Mutating an antibody against a duckweed RNase H domain protein

The surface this antibody covers is a helical face and its neighboring strands and loops, on an RNase H type-1 domain-containing protein from Spirodela intermedia. All structures and effects on binding described here are computed, not measured.

Target: MDTTEAGQWKLNVDGASQGNPGSSGGGGILRDSTGCILFAFSNFYNIQTNTVAEAMAIRDGLFLCEEQNITNIVLESDSKVLVDMLRADSCPHWRLKNIWADIMRCRGRITTITHQFREGNQTADALAAHGVRSRRRTVFSFWQDMPLEARGAHRLERLGIPSLRIHRTPLPASPRQWRIAWRRSGVVTIGR

Starting antibody Fv: VH: EVQLQQSGAELVRPGALVKLSCKASGFTLTDYYVHWVKQRPEQGLEWIGWIDVGSGDTIYDPRFRGKASITADTSSNTAYLQLSSLTSEDAAVYYCATMSRYSFSGMTYWGQGTTLTVSA VL: DIQMTQSPSSLFASLGGKVTITCKASQDLDGILAWFQHKPGKGPRLLIHYATYLQPGIPSRFSGSGSGRDYSFSISNLEPEDIATYYCLQHDERSTFGGGTKLEIK

In silico complex, binder last:
């Protein structure tokens, strides 16, 4: 987890979809420079593509920041497509136009936009998966109220321990598209 | 209860102008596109265009440019289709339908249709 | 503009049977295609969205398949209330209906 300067807030977001398109959700967590949570959320988005779900998660996280009048945000996402769009201040996809317009209303609150590898975004990933399973919107004010998988990931991220990164031995040149479930946490590599 | 209620049947003269309405209840139109669809007797469905109620943006099929004007009034939660310079080719049933501004789920809710008759 | 070719234009079928309707697009739709049922005197009803996903409340005897430019819609175990005209719709920035298929049951 990269460092957050004092007075900065780190917003981690993720979208999840069971298929593309498929049953989708989003999640995110806002933490201060010490790793303490201000809020976390899970939401259900019905049938969406991956990119739309990820964009909705960004919007939902920023909307909650707006409600709490939070600025100086470091936005982190594992979606390179959306990070690149945000850095360029440009959305070439008409299907995202309205989500993008909502995100841009909050653009002035964001100081930094960072692409984060999936392994550094595990709490948001767990919250997104919870949104898909629960099929409802939930906002958490305390870390103890989060679902079990998100609590575990949050504790590891707050301690600076990368999930599933202990074994850095490259897999054989075999395809990495093989994975067990949509969820990977810690450094355990699951074979086919 | 989610519902789109369209205005009643219209009988109009050639060359006149008519404004059809589509009122939503049970949900707020600002979260939706409102589409308008035409069906002449013994014909299929023809897409006219949409309004993005949240932004005010509109798009029309080229065949309806200059013929149709789509508007919405967020305070009354109502969308409108205005048809100008009416001819017998405009006599049809007109439907309104909604699609989410944020997804690609197609046109989920439909009005009951409004019959437009143009007397020669 | 995207052209949509729906076939057949009409069908006759028996109760309890199965029918299949096809739509072909002039370009790749990326699965952004819906199927509608339309009965006289009522507004159309959305049956299937994203080519294959059943709308809530629609019986499972309705199904959709396909990708790219070629899409199919089927009704199994036909019931009398299935007498209707069926339409495919591509719906990107602009929308295009197929020509429709009138289903009659004997």
């Amino acid at each position: 987890m990269d460092t957050t300067e004092a007075g900065q807030w780190k917003l981690n977001v993720d979208g999840a979809s069971q298929g593309n398109p498929g049953s989708s959700g989003g999640g995110g967590i806002l933490r201060d420079s010490t790793g303490c949570i201000l809020f976390a959320f899970s939401n259900f988005y019905n049938i969406q593509t991956n990119t739309v779900a990820e964009a909705m998660a960004i919007r939902d996280g920023l909307f909650l920041c707006e409600e709490q009048n939070i600025t100086n945000i470091v936005l982190e996402s594992d979606s390179k497509v959306l990070v690149d769009m945000l850095r360029a201040d440009s959305c070439p996809h008409w299907r995202l136009k309205n989500i993008w317009a909502d995100i841009m209303r909050c653009r002035g609150r964001i100081t930094t936009i960072t692409h984060q590898f999936r392994e550094g975004n595990q709490t948001a990933d767990a919250l997104a998966a919870h949104g898909v399973r629960s099929r409802r919107r939930t906002v958490f004010s305390f870390w103890q109220d989060m679902p079990l998988e998100a609590r575990g990931a949050h504790r590891l991220e707050r301690l600076g321990i990368p999930s599933l990164r202990i074994h850095r031995t490259p897999l054989p040149a075999s395809p990495r598209q093989w994975r067990i479930a949509w969820r990977r946490s810690g450094v355990v590599t699951i074979g086919r | 209860e989610v519902q789109l209620q369209q205005s009643g049947a219209e009988l109009v003269r050639p060359g006149a102008l008519v404004k059809l309405s589509c009122k939503a209840s049970g949900f707020t139109l600002t979260d939706y596109y409102v589409h308008w669809v035409k069906q002449r007797p013994e014909q299929g469905l023809e897409w006219i265009g949409w309004i993005d109620v949240g932004s005010g943006d509109t798009i029309y099929d080229p065949r309806f440019r200059g013929k149709a004007s789509i508007t919405a009034d967020t305070s009354s939660n109502t969308a409108y289709l205005q048809l100008s310079s009416l001819t017998s080719e405009d006599a049809a049933v007109y439907y309104c339908a909604t699609m989410s501004r944020y997804s690609f789920s197609g046109m989920t809710y439909w009005g009951q249709g409004t019959t437009l008759t143009v007397s020669a | 503009d995207i052209q949509m070719t729906q076939s057949p234009s009409s069908l006759f079928a028996s109760l309890g049977g199965k029918v299949t309707i096809t739509c072909k697009a002039s370009q790749d739709l990326d699965g952004i295609l819906a199927w509608f049922q339309h009965k006289p005197g009522k507004g159309p009803r959305l049956l299937i969205h994203y080519a294959t996903y059943l709308q809530p409340g629609i019986p499972s005897r309705f199904s959709g398949s396909g990708s790219g430019r070629d899409y199919s819609f089927s009704i199994s175990n036909l019931e009398p209330e299935d007498i209707a005209t069926y339409y495919c719709l591509q719906h990107d920035e602009r929308s295009t209906f197929g020509g429709g298929t009138k289903l009659e049951i004997k």

Antibody residues are marked HC (heavy chain) or LC (light chain) and numbered sequentially along each chain; unmarked residues are the target's. The starting antibody is the current lead until a mutant outperforms it.

What happens when HC Tyr33Ala, HC Tyr102Phe and LC Asp92Asn are combined? HC Tyr33 touches Trp94 and Asn98, HC Tyr102 touches Asn98, Ile99 and Asp102, and LC Asp92 engages Trp94 and Arg95. Predicted binding is much weaker, with no reliable placement of the antibody. Each mutation alters a polar contact, so none can be singled out.

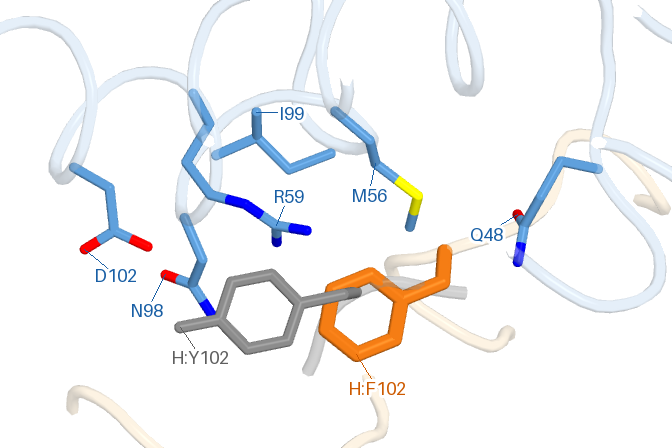
HC Tyr102Phe near Asn98, Ile99 and Asp102, with the old side chain gray, the new one orange and target residues blue. Throughout, dashed lines are the polar contacts of just the one model drawn; the text follows the consensus of the predictions, so the two can differ.

How do HC Ser55Ile, LC Ile32Leu and LC Tyr53Lys fare together? HC Ser55 grazes Lys97, LC Ile32 rests on Arg95, and LC Tyr53 lies against Ile47 while hydrogen-bonding to the Pro21 backbone. The set is predicted to be very damaging. The pose becomes uncertain, and the lost aromatic ring is only one possible cause.

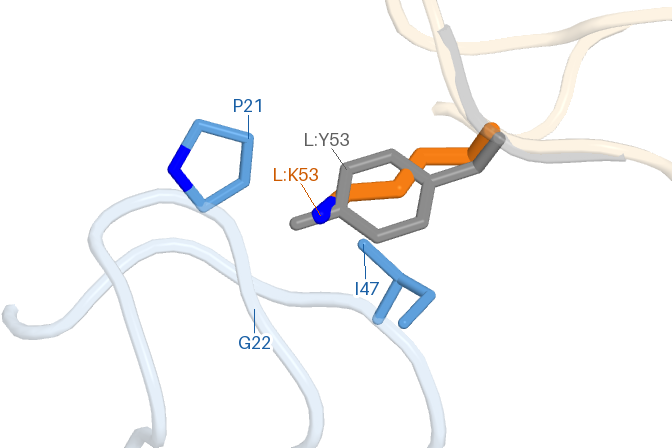
LC Tyr53Lys, overlaid on the earlier pose, beside Pro21, Gly22 and Ile47.

Can the interface accept HC Trp50Tyr, HC Asp57Glu and HC Phe104Tyr? The original residues meet Trp94, Lys97 and Arg95, respectively. These mutations are expected to hurt badly, leaving no trustworthy pose. Even chemically conservative changes can be costly in combination.

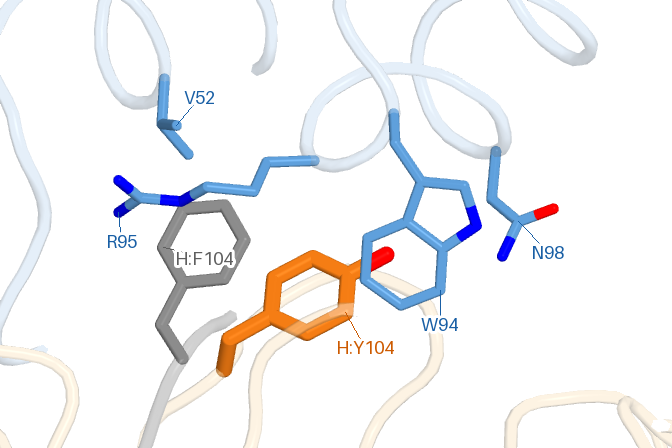
HC Phe104Tyr with Val52, Trp94, Arg95 and Asn98.

What does HC Asp57Asn do alone? This CDR-H2 aspartate forms a salt bridge with Lys97. The mutation is predicted to weaken binding greatly, and the antibody has no dependable position. Asparagine is similar in size but neutral, suggesting that charge matters here.

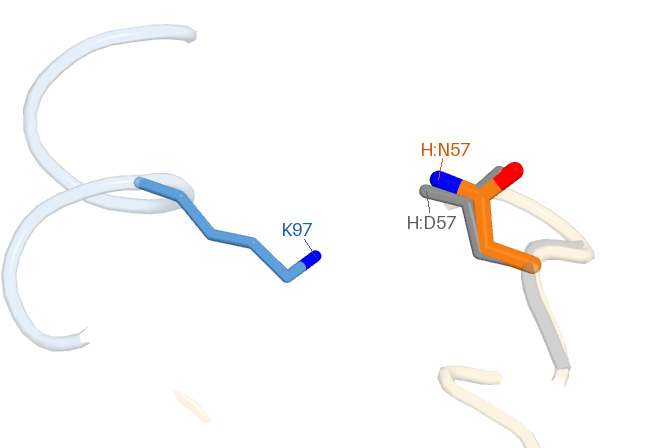
HC Asp57Asn, overlaid on the earlier pose, near Lys97.

What about LC Leu29Tyr, in CDR-L1, where the leucine only brushes Arg95? Predicted binding is essentially unchanged, so the current lead stays. The tyrosine finds no lasting contact, and the salt bridge from LC Asp92 to Arg95 disappears without evident cost.

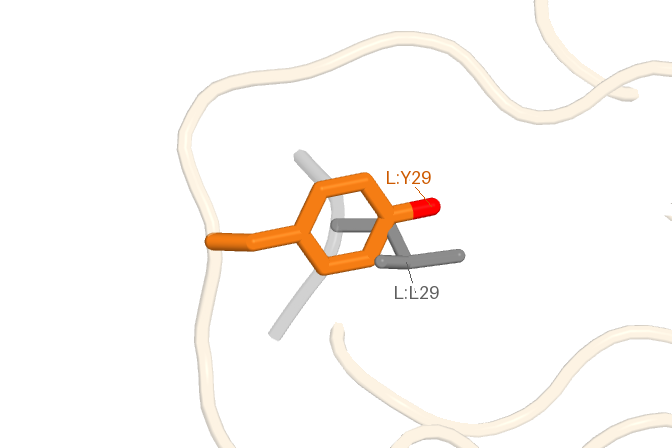
LC Leu29Tyr, with no target residue close enough to draw.

How does HC Tyr33Phe perform? This CDR-H1 tyrosine leans on Trp94 and hydrogen-bonds to Asn98. Predicted binding is far weaker, and no convincing pose emerges. Only the hydroxyl is removed, so its hydrogen bond probably helps seat this antibody.

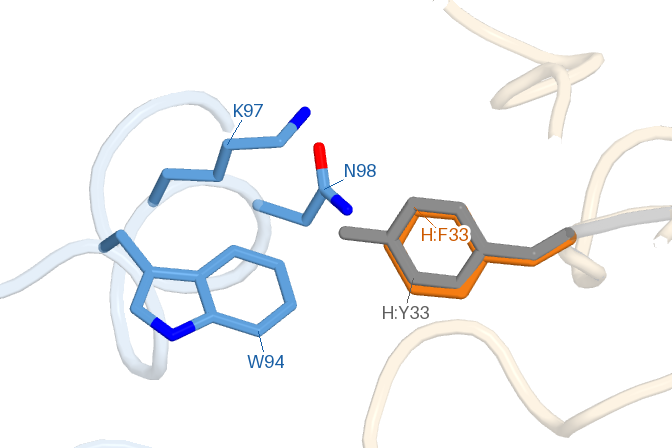
HC Tyr33Phe, overlaid on the earlier pose, with Trp94, Lys97 and Asn98.

What follows from HC Ser103His, at a CDR-H3 position just within reach of Gln48? It is predicted to be tolerated without benefit and is not kept. Histidine skims Tyr45 through Gln48 without gripping them, while HC Arg101 loses its backbone hydrogen bond to Asn98.

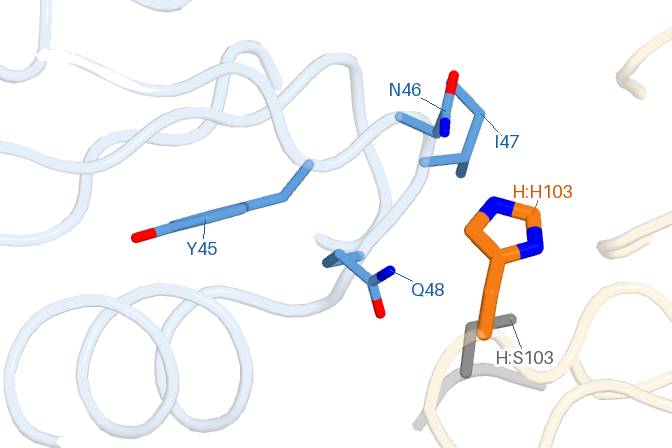
HC Ser103His alongside Tyr45, Asn46, Ile47 and Gln48.

How does HC Ser55Asp change things, given the serine's faint contact with Lys97? Predicted binding is stronger, and this mutant becomes the current lead. The aspartate forms a salt bridge with Lys97, which likely explains the gain: a neutral neighbor becomes a charge partner.

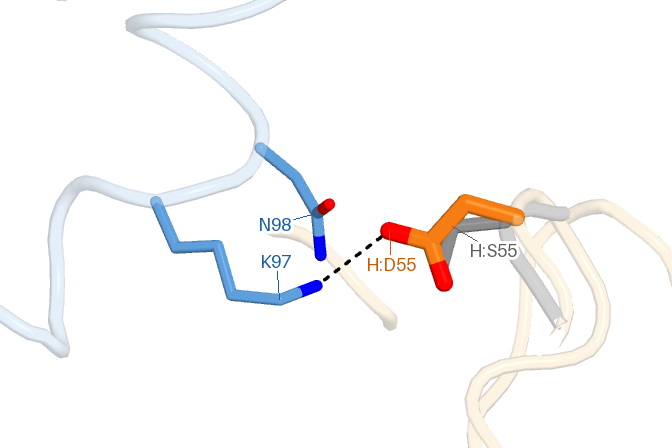
HC Ser55Asp near Lys97 and Asn98, with the old antibody overlaid on the new pose.

What comes of combining HC Asp31Gln, HC Arg101Lys and HC Phe104Tyr? HC Asp31 has no regular partner, HC Arg101 hydrogen-bonds to Asn98 close to the like-charged Lys97, and HC Phe104 covers Trp94 and Arg95. The combination is predicted to weaken binding sharply. The antibody shifts, the lysine rests on Asn98 without hydrogen bonds, and the tyrosine keeps only Arg95. Links from HC Asp52 to Asn98 and LC Asp30 to Arg95 also go. A disrupted network around Asn98 is a plausible cause, though the mutations cannot be separated.

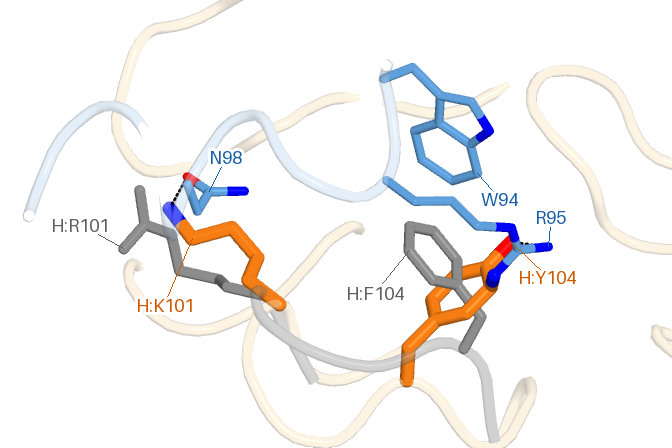
HC Phe104Tyr and HC Arg101Lys with Trp94, Arg95 and Asn98.

What does HC Phe104Pro do to the CDR-H3 contact with Trp94 and Arg95? It is predicted to be advantageous and joins HC Ser55Asp in the current lead. Proline keeps both partners and adds a backbone hydrogen bond to Arg95. LC His91 now also bonds to Arg95, and HC Ser103 to Gln48. The compact, rigid ring may shape the loop favorably, outweighing the contacts lost between HC Trp50 and Trp94, HC Tyr102 and Asp102, and LC Asp30 and Arg95.

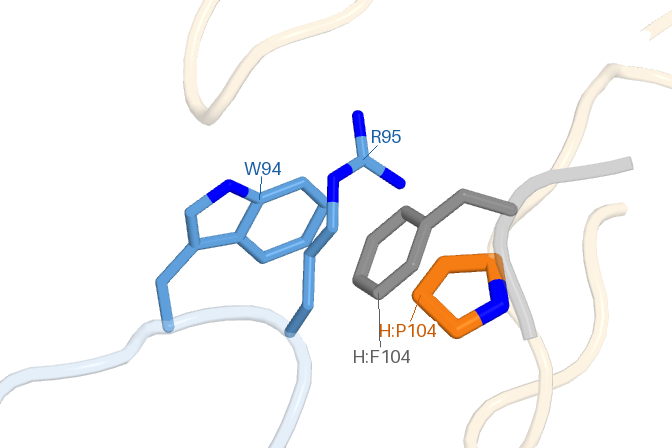
HC Phe104Pro against Trp94 and Arg95.

Does HC Thr58Ile matter, at a CDR-H2 site with no stable target contact? It is expected to make little difference and is left out. Isoleucine makes no stable contact either. Neighboring HC Asp57 regains its Lys97 salt bridge, absent from the current lead, to no clear advantage.

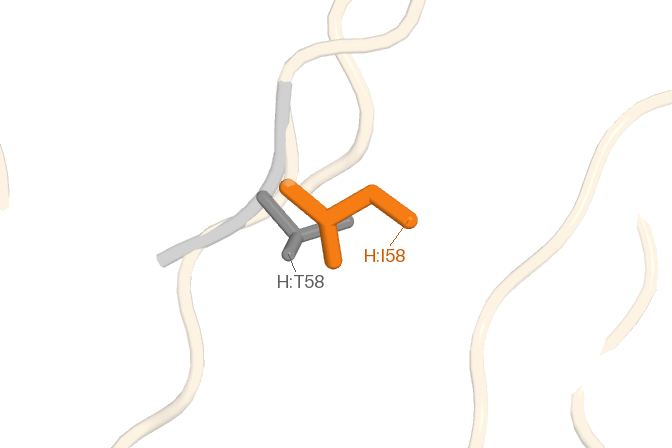
HC Thr58Ile, with no target residue near enough to show.

What is the effect of HC Asp55Glu, which lengthens an acid paired with Lys97? Predicted binding is weaker. Glutamate loses the salt bridge and only brushes Lys97, Asn98, Ala101 and Arg105. HC Asp57 bridges to Lys97 instead, and Arg95 trades a hydrogen bond from LC His91 for one from LC Tyr50. The longer side chain probably places its charge less well.

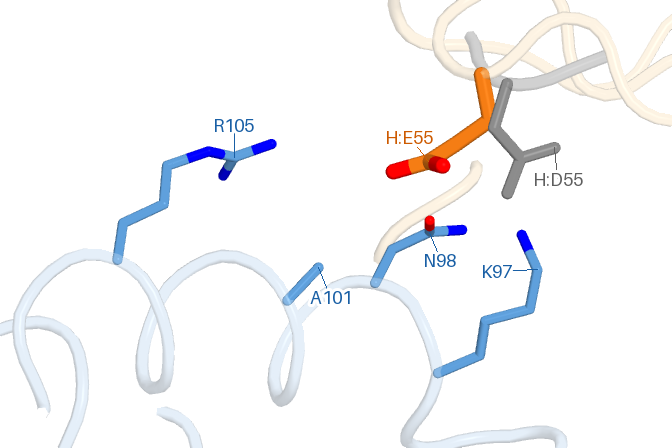
HC Asp55Glu among Lys97, Asn98, Ala101 and Arg105.

How does HC Arg101Thr fare? The arginine holds Asn98 through side-chain and backbone hydrogen bonds but puts positive charge near Lys97. The mutation is predicted to be severely damaging. Threonine still touches and bonds to Asn98, yet the backbone bond is gone, as is the bond from HC Tyr33. Restored links from HC Asp57 to Lys97 and HC Tyr102 to Asp102 do not compensate. Arginine's fit around Asn98 apparently outweighs any repulsion.

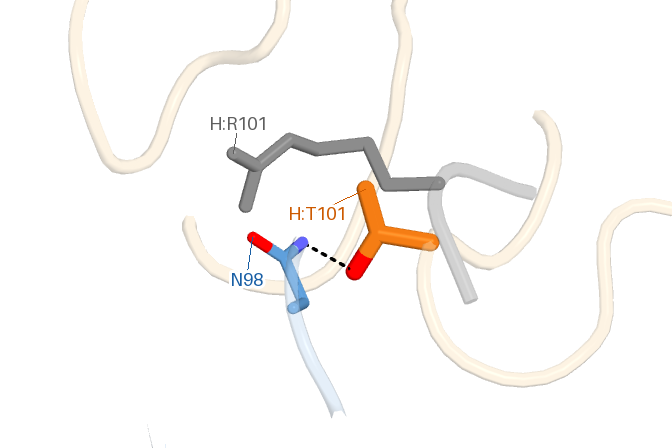
HC Arg101Thr next to Asn98.

What about HC Pro104Asp, replacing the ring that lies on Trp94 and Arg95 and bonds to the latter through its backbone? It is expected to hurt greatly. The aspartate forms a salt bridge with Arg95, as does LC Asp92, but the position loses its Trp94 packing and backbone bond. HC Ser103 releases Gln48, and LC His91 loses a bond to Arg95. Shape seems to count for more here than opposite charge.

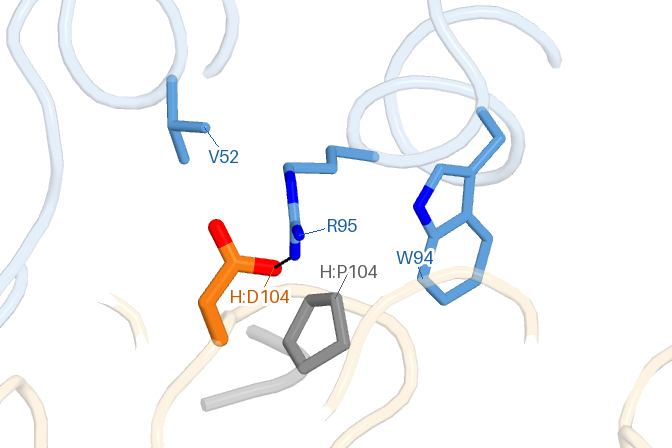
HC Pro104Asp with Val52, Trp94 and Arg95.

What does LC Tyr50Phe do in CDR-L2, where the ring sits against Pro21 and Ile47? Predicted binding stays about level, and the tyrosine is retained. Phenylalanine makes the same contacts, suggesting that the ring does the work.

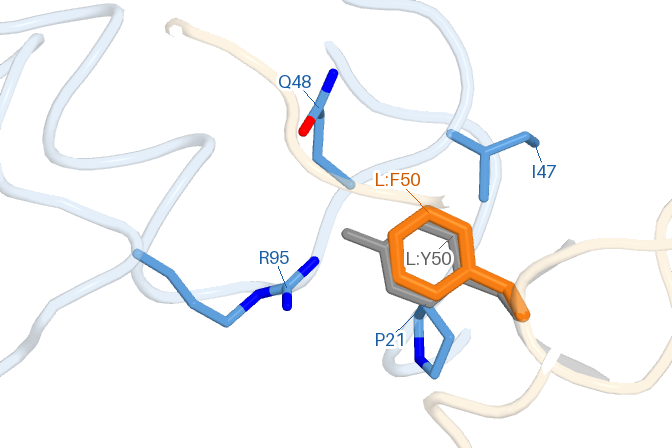
LC Tyr50Phe with Pro21, Ile47, Gln48 and Arg95.

What results from HC Gly106Ala, HC Thr108Glu and LC Ser95Gln, all at CDR3 sites without persistent target contacts? Together they are predicted to strengthen binding, and all are kept. Of the new side chains, only the glutamate reaches the target, grazing Thr189. Elsewhere, HC Val2 settles on Ile190 and Gly191 and HC Phe27 on Ile190, while Arg95 loses LC Ile32 packing and a bond from LC His91. The benefit may come indirectly from engaging the target's C-terminal loop, but no single mutation can be credited.

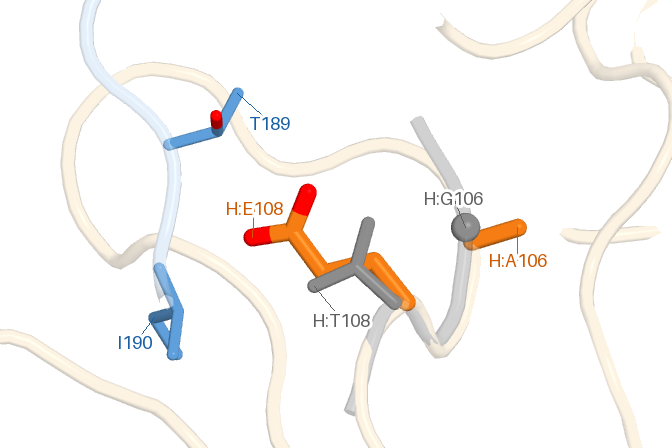
HC Thr108Glu and HC Gly106Ala near Thr189 and Ile190, with the old antibody overlaid on the new pose.

The best design overall carries HC Ser55Asp, HC Phe104Pro, HC Gly106Ala, HC Thr108Glu and LC Ser95Gln. Its modelled interface is confident, and predicted binding is far stronger than at the start.

Final antibody Fv: VH: EVQLQQSGAELVRPGALVKLSCKASGFTLTDYYVHWVKQRPEQGLEWIGWIDVGDGDTIYDPRFRGKASITADTSSNTAYLQLSSLTSEDAAVYYCATMSRYSPSAMEYWGQGTTLTVSA VL: DIQMTQSPSSLFASLGGKVTITCKASQDLDGILAWFQHKPGKGPRLLIHYATYLQPGIPSRFSGSGSGRDYSFSISNLEPEDIATYYCLQHDERQTFGGGTKLEIK

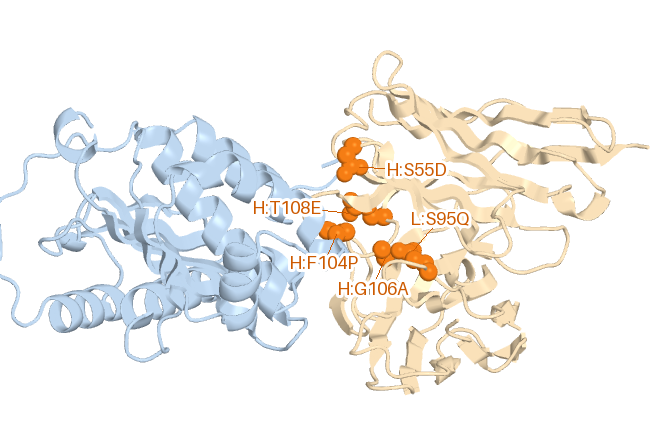
The final complex, with the target pale blue, the antibody pale orange and mutated side chains as orange spheres.

The predictions favor a binder centered on Trp94, Arg95, Lys97 and Asn98. Lys97 suits short acids, supplied by HC Asp52 and HC Asp55. Asn98 suits the hydrogen bonds of HC Arg101, while Trp94 and Arg95 suit a compact proline at HC 104, supported by LC His91, LC Asp92 and LC Glu93. Around this core, the models place aromatic rings at LC 50 and LC 53 against Ile47, and nonpolar groups such as HC Val2 and HC Phe27 against Ile190.

They disfavor glutamate at HC 55, threonine at HC 101 and aspartate at HC 104, despite its salt bridge. Removing the HC Tyr33 hydroxyl or the HC Asp57 charge is also best avoided, although those mutations were tested only in the starting antibody and neither residue holds a steady contact in the final model.